Designing a nanobody against a cyanobacterial MerR-type protein

The target is an HTH merR-type domain-containing protein from Cyanophyceae, or possibly one domain of it. Its binding site combines a proline-rich loop with neighbouring helices, one of them notably acidic. No assay stands behind what follows: the structures and all effects on binding are computed predictions.

Target sequence: MTTTTAASSLTTAPTYSYKELIRTLSKRLRRRITKSTLSRWMALALIPPNPTGKPRKYSERDVLKIWFIARAIERNRNATLAQERLIDFLENYPCL

Starting nanobody (VHH), 112 residues: EVQLVESGGGLVQAGGSLRLSCVASGITISNSPMAWYRQPPGNERDWVATIVRERTSYADSVKGRFTVSRDNAKNTLYLQMNSLEPEDTATYYCWDSINSIWGQGTLVTVSS

Folding the sequences together gives this model.
């Protein structure tokens, strides 16, 4: 069960603060992202808001889900279709 | 006015099964993307399962053991949990993504 990459363990490890999440997604999408836009995308990606007073951290898997939703919405602006495609995508990449 | 109420939790031995229910009132959930989350004692809420229309997705730790489903006539979301393990011990929450509301939670305790 030894892997030479840390990608699978790091993919789920919470490493991004909220600010780092905005910065990382802005770089990957090559566009500025507001807090309100990120909040909407997180809801569509089925990533709940932080319910506690402690800052929540996000994983690479969270980044991937949000990135996927952002790209899908940009193409056809249909939230339900984007979410269905996200589910299909996640089922095809179970090790992320 | 609008709420989700989970039920069906309890104490169960490892290897057992439970069926959780999440009854919605004040909203119709038939087309709403919904999910189950769980919060182990002293930890953050972790994703368990998602349903979007008829598509479902599961966390790797529960795949093959848990099944999410929805009964639109009863405005109810279900989580069938089989082959329960002590690591499944948590408070289970349903979440409606469109309205961004949580239920109050139902405690599941799995003993060995």
């Amino acid at each position: 069960m030894t892997t030479t990459t840390a990608a699978s363990s790091l993919t789920t490890a919470p490493t991004y603060s909220y600010k780092e999440l905005i910065r990382t997604l802005s770089k990957r999408l090559r566009r500025r992202i507001t807090k309100s836009t990120l909040s909407r995308w997180m809801a569509l990606a089925l990533i709940p808001p932080n319910p506690t007073g402690k800052p929540r951290k996000y994983s690479e898997r969270d980044v991937l889900k949000i990135w996927f939703i952002a790209r899908a919405i940009e193409r056809n602006r249909n939230a339900t279709l984007a979410q269905e495609r996200l589910i299909d995508f996640l089922e095809n990449y179970p090790c992320l | 006015e609008v709420q989700l109420v989970e039920s069906g939790g309890g104490l169960v031995q490892a290897g057992g099964s439970l069926r959780l229910s999440c009854v919605a009132s004040g909203i119709t959930i038939s087309n709403s993307p919904m999910a189950w989350y769980r919060q182990p004692p002293g930890n953050e809420r972790d994703w368990v399962a998602t349903i979007v229309r008829e598509r479902t997705s599961y966390a790797d730790s529960v795949k093959g053991r848990f099944t999410v489903s929805r009964d639109n006539a009863k405005n109810t979301l279900y989580l069938q949990m089989n082959s329960l393990e002590p690591e499944d011990t948590a408070t289970y929450y349903c979440w409606d993504s469109i309205n961004s509301i949580w239920g109050q939670g139902t405690l599941v305790t799995v003993s060995s």

Numbering runs sequentially along each chain, without an antibody scheme. At the start, the binder's CDR2 lies against the target helix bearing E84, I87, D88 and E91. Binder P33 in CDR1, W95 in CDR3, and Y37 and W102 in the framework gather around target loop residues L46 and P48.

If we introduce S57R+S97F, should we expect the binder to improve? No, expect a decline. In the starting design, binder S57 in CDR2 rests on target I87 and hydrogen-bonds to E91, while S97 in CDR3 grazes target A43 and L46. The variant cannot be placed reliably, so contacts do not reveal which substitution is responsible.

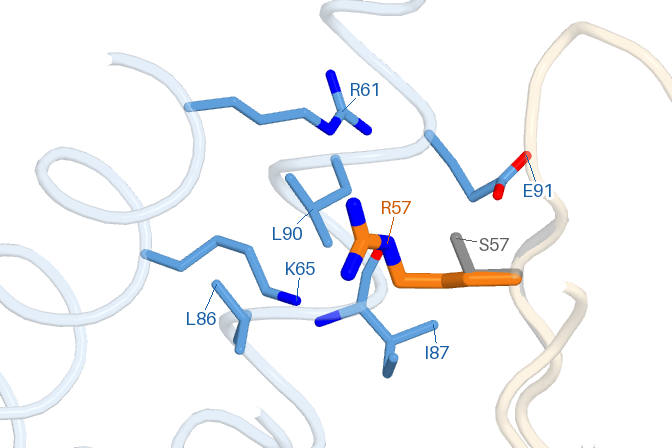
S57R is overlaid on the earlier pose near target I87, L90 and E91, with the old side chain gray, the new one orange and target residues blue. The close-ups each come from a single predicted structure, whose polar contacts are dashed; the text counts only contacts that most of the models share.

Which way does predicted affinity move with S57R alone? It stays about level, and the starting design remains in place. The longer side chain reaches target L90 but brings its positive charge near target R61. Binder R55 also trades a salt bridge with target E84 for one with E91, so gains and losses may cancel.

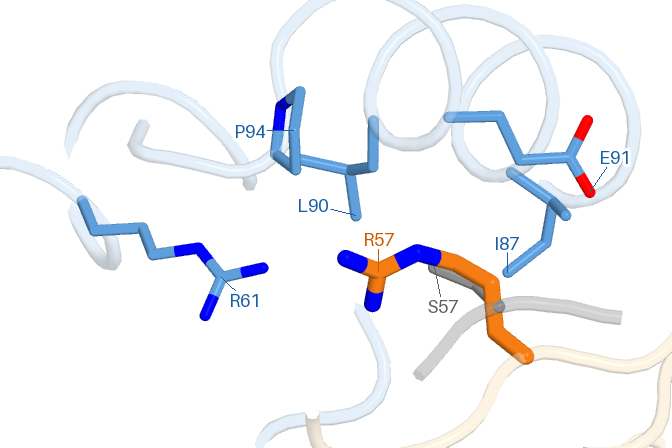
S57R is shown with target R61, I87, L90 and E91.

Does modelled binding go down after S57R+W95V? Yes, sharply, and no dependable pose emerges. Since S57R alone is neutral, the loss points to W95V in this setting. The binder's tryptophan covers target L46 and P48, and shrinking it with nothing to compensate probably leaves that nonpolar patch exposed.

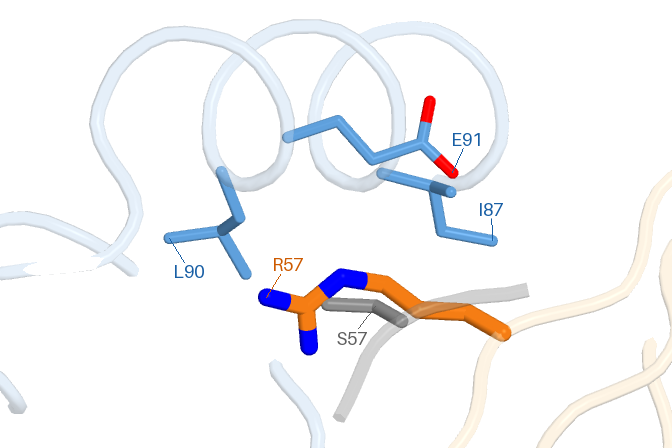
The S57R substitution of this variant appears beside target I87, L90 and E91.

Does R55D match, exceed or fall short of the starting design's predicted binding? It falls short. Binder R55 in CDR2 lies against target I87 and forms salt bridges with E84 and D88. The variant's placement is uncertain, but these acidic neighbours would plausibly repel an aspartate.

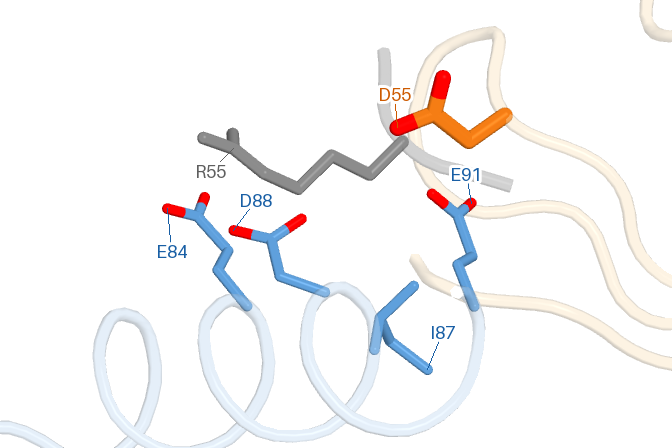
R55D is shown with target E84, I87, D88 and E91.

Is W95V+S97F expected to hold less affinity than the starting design? No, it holds more and becomes the best design so far. The pose shifts: binder F97 settles against target A43, L46, I47 and P48, while V95 meets P49. Binder S100 also reaches target P49, and R55 gains a salt bridge to E91, though CDR2 loses some packing. The phenyl ring seems to take over the patch the tryptophan vacates, which suggests the substitutions work as a pair.

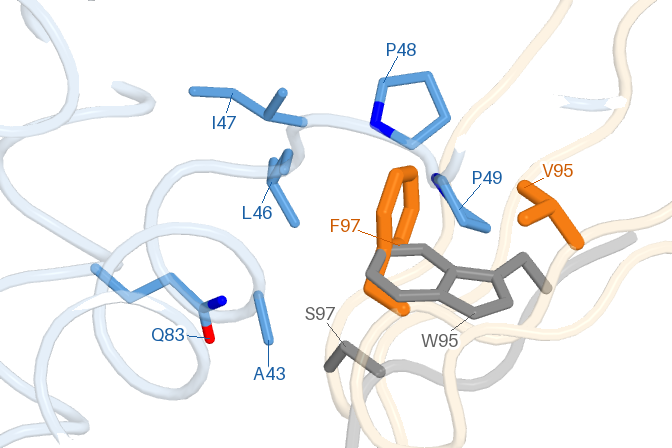
W95V+S97F is shown with target A43, L46, I47, P48 and P49.

Does adding S57R to this new design make it a worse binder? No, it is predicted to be better, and the substitution is carried forward. In the shifted pose, binder S57 has no lasting contact, whereas arginine reaches target I87, L90 and E91 and hydrogen-bonds to the backbone of L96. Binder R53 and R55 gain hydrogen bonds to target Q83 and the E84 backbone, respectively. A previously neutral substitution can help once its surroundings change.

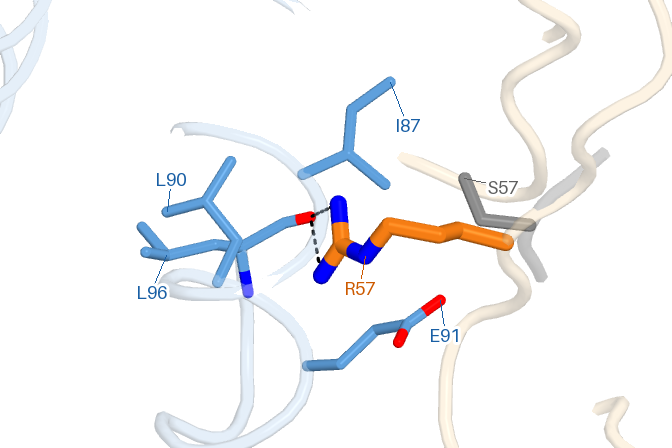
S57R is shown with target I87, L90, E91 and L96.

Should we expect an improvement from F97Q? No, expect a steep decline. Glutamine puts a flexible, polar amide where the binder's ring covers target A43 and L46 through P48. No trustworthy pose results, but this nonpolar surface probably suits an aromatic ring much better.

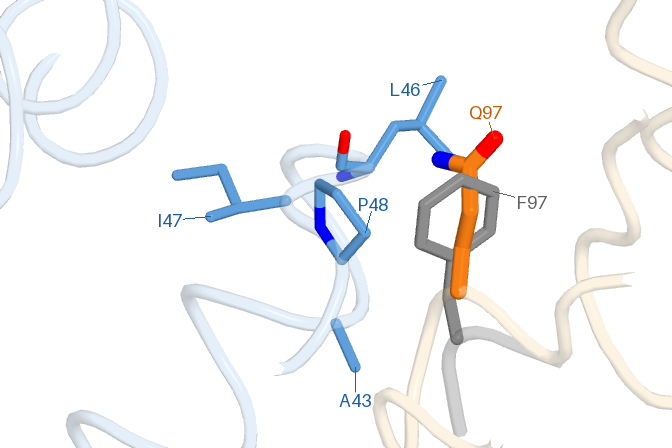
F97Q is overlaid on the earlier pose beside target A43, L46, I47 and P48.

Where does computed affinity go with R57Q? It hardly moves, so arginine stays. The binder's glutamine only brushes target I87 and E91 and lacks the hydrogen bond to L96. The contacts do not explain why this costs so little, but positive charge appears dispensable here.

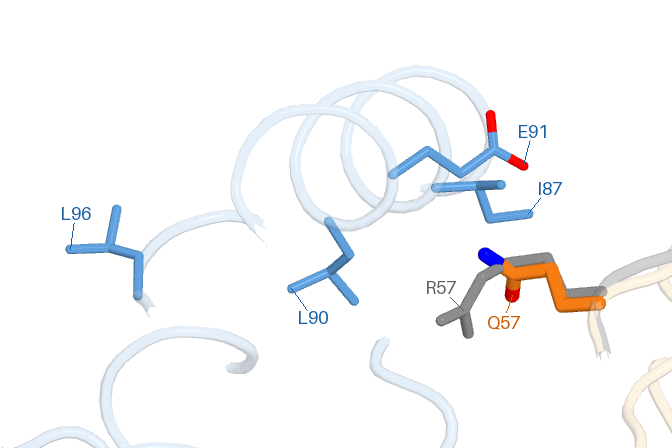
R57Q is shown with target I87, L90, E91 and L96.

After T50A+R53K, both in CDR2, does predicted binding drop? Yes, it does. Binder position 50 loses a faint contact with target L46. Lysine at 53 keeps the salt bridge to target E84 but loses the hydrogen bond to Q83, and binder R55 loses its own bridge to E84. Arginine's branched tip may support this network better, although the two substitutions are not separated.

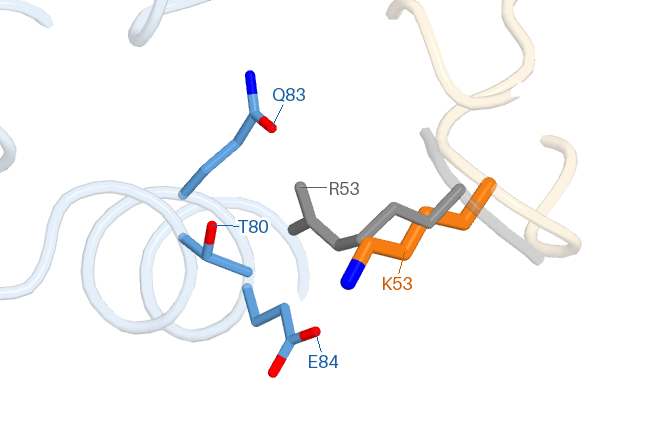
The R53K substitution appears with target T80, Q83 and E84.

Does P33G+F97Y retain, exceed or fall below the modelled binding of the best design so far? It exceeds it, and both substitutions are kept. Binder Y97 covers the same target residues as phenylalanine, while G33 largely withdraws from target L46. Binder S32 gains a backbone hydrogen bond to target Q83 and I98 meets A43, while S100 loosens from P49. Glycine may free CDR1 to adjust, but neither substitution can be credited alone.

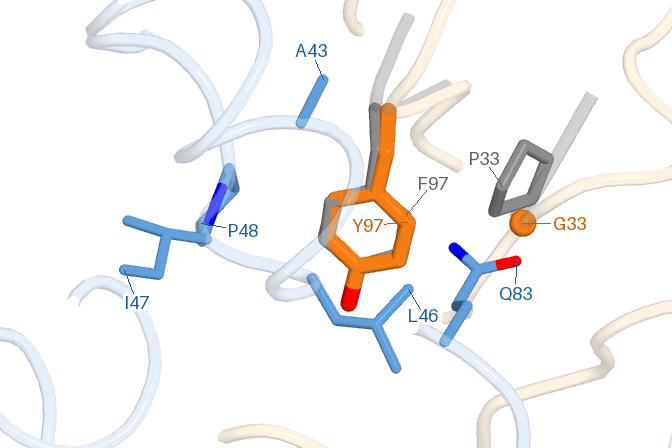
P33G+F97Y is shown with target A43, L46, I47, P48 and Q83.

Does T56S leave the binder with less predicted affinity? No, it holds about the same and is not adopted. Binder T56 in CDR2 only skims target E91, and serine finds no regular partner, so the missing methyl group seems to matter little.

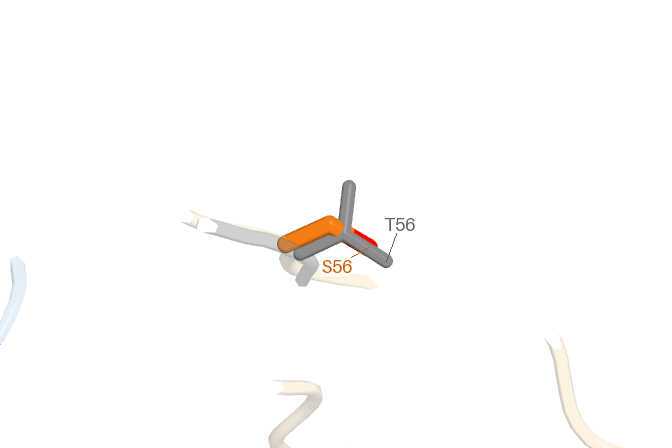
T56S is shown with no target residue close enough to draw.

Is R53Y+I101V computed to bind worse than the best design so far? Yes, worse. Binder Y53 hydrogen-bonds to target T80 but gives up arginine's links to Q83 and E84, and binder R55 again loses its salt bridge to E84. Position 101 in CDR3 grazes target P49 either way, making R53Y the likelier cause, though it is not isolated.

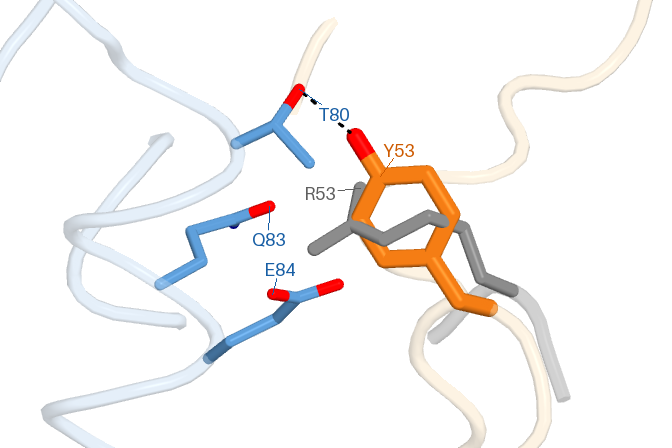
The R53Y substitution appears with target T80, Q83 and E84.

Would Y97N+S100D be expected to improve the binder? No, a large decline is predicted, with no reliable placement. In CDR3, the variant removes the ring lying on target A43 and L46 through P48, and adds a charge where serine lightly meets target P49. Losing the ring could be enough, judging by F97Q.

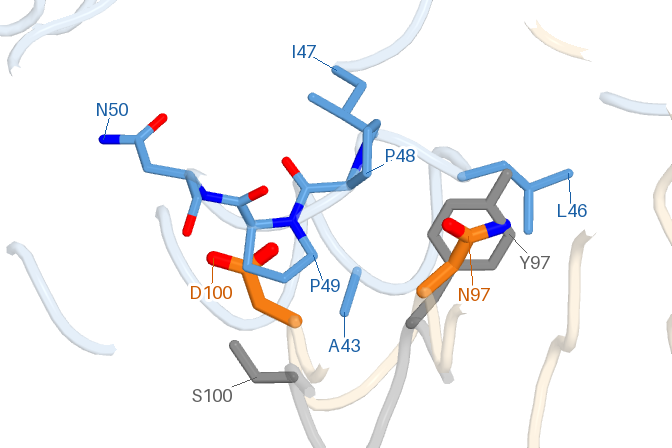
Y97N+S100D is overlaid on the earlier pose near target A43, L46, P48 and P49.

In which direction does V52P move predicted affinity? Far downward. Binder V52 in CDR2 nestles against target L46, Q83 and I87, spanning loop and helix. The variant has no convincing pose. Proline restricts the backbone and lacks an amide hydrogen, so it may distort CDR2.

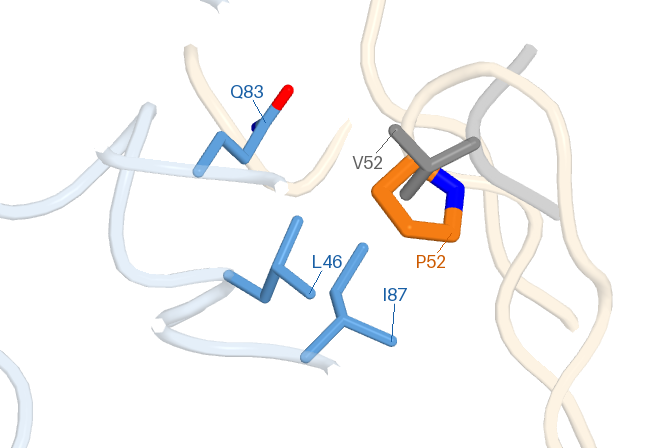
V52P is overlaid on the earlier pose beside target L46, Q83 and I87.

Does computed binding fall after Y97H? Yes, by a wide margin, and the pose becomes uncertain. Histidine keeps a ring at this binder position, but it is smaller and more polar than tyrosine. The patch around target L46 and P48 apparently needs hydrophobic bulk as well as a flat shape.

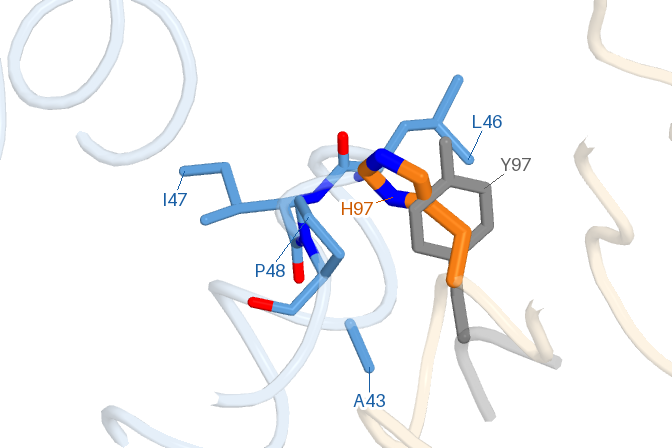
Y97H is overlaid on the earlier pose beside target A43, L46, I47 and P48.

Does R55Q+R57A equal, surpass or trail the best design so far in predicted binding? It trails far behind. Binder Q55 touches target E84 but cannot replace arginine's salt bridges to E84, D88 and E91. Position 57 exchanges contact with target L90 for E91, and binder S32 and R53 lose their hydrogen bonds to target Q83. Lost charge pairing is a likely cause, though both substitutions may contribute.

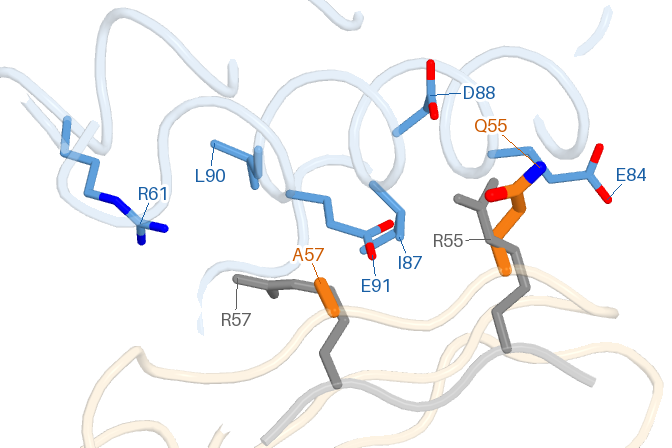
R55Q+R57A is shown with target E84, D88, L90 and E91.

Does Y97N alone retain less modelled affinity? Yes, far less. The binder's asparagine touches target A43 and hydrogen-bonds to its backbone but no longer covers L46, I47 or P48. The pose shifts, bringing binder R45, W47 and T50 onto the target loop while V52 leaves target L46 and I87. The large ring thus seems to help position the whole nanobody.

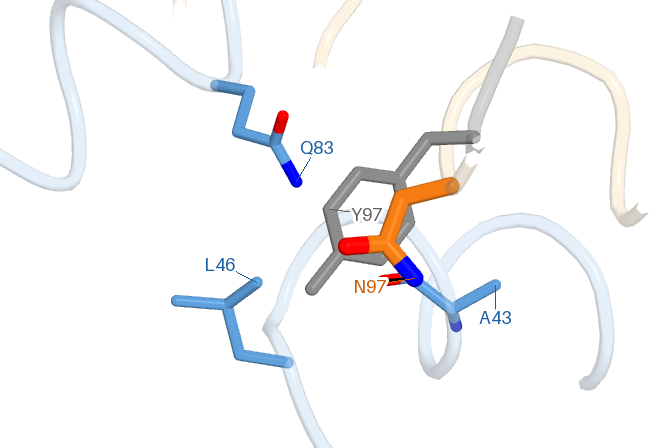
Y97N is shown with target A43, L46 and Q83, with the old binder overlaid on the new pose.

Is R53L a poorer binder than the best design so far? Yes, it is predicted to be worse. Leucine rests against target T80 and E84 but can form neither the hydrogen bond to Q83 nor the salt bridge to E84. Binder R55 also loses its polar links to E84, suggesting that the two arginines support each other.

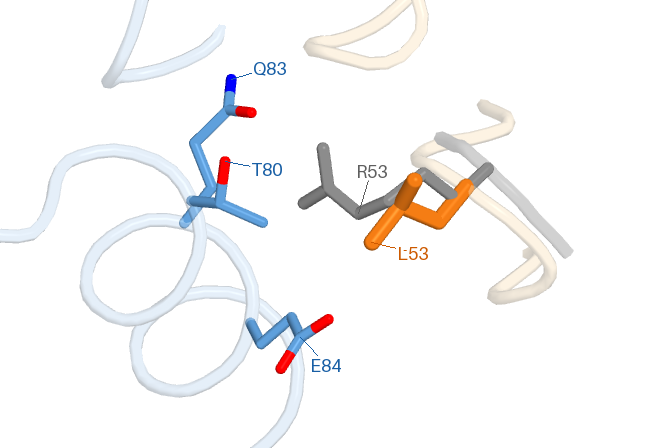
R53L is shown with target T80, Q83 and E84.

The best design overall carries P33G+S57R+W95V+S97Y. It is predicted to bind far better than the starting nanobody, and its interface is modelled with confidence.

Final sequence: EVQLVESGGGLVQAGGSLRLSCVASGITISNSGMAWYRQPPGNERDWVATIVRERTRYADSVKGRFTVSRDNAKNTLYLQMNSLEPEDTATYYCVDYINSIWGQGTLVTVSS

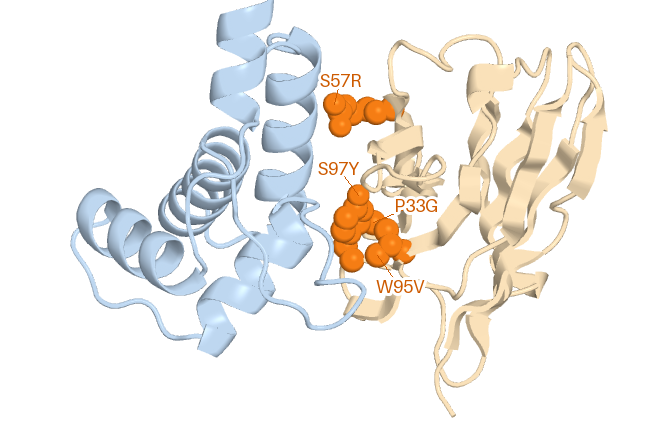
The whole final complex shows the target in pale blue and the binder in pale orange, with side chains that differ from the start as orange spheres.

Against the target's nonpolar patch of A43, L46, I47 and P48, the predictions favor a large aromatic residue, phenylalanine or tyrosine, at binder position 97. They favor it together with a small valine at 95, while framework Y37, R45 and W102 cover the target loop's prolines. Glycine at binder 33 is favored in combination with Y97, and V52 provides a compact hydrophobic link between the target's loop and helix.

Along the acidic helix, the predictions favor arginine at binder 53, for target Q83 and E84, and at 55, for E84, D88 and E91. Binder position 57 accepts a long polar side chain, arginine or glutamine, and 56 tolerates serine. They argue against glutamine, asparagine or histidine at 97, shrinking 95 without a large ring at 97, proline at 52, and replacing the arginine at either 53 or 55.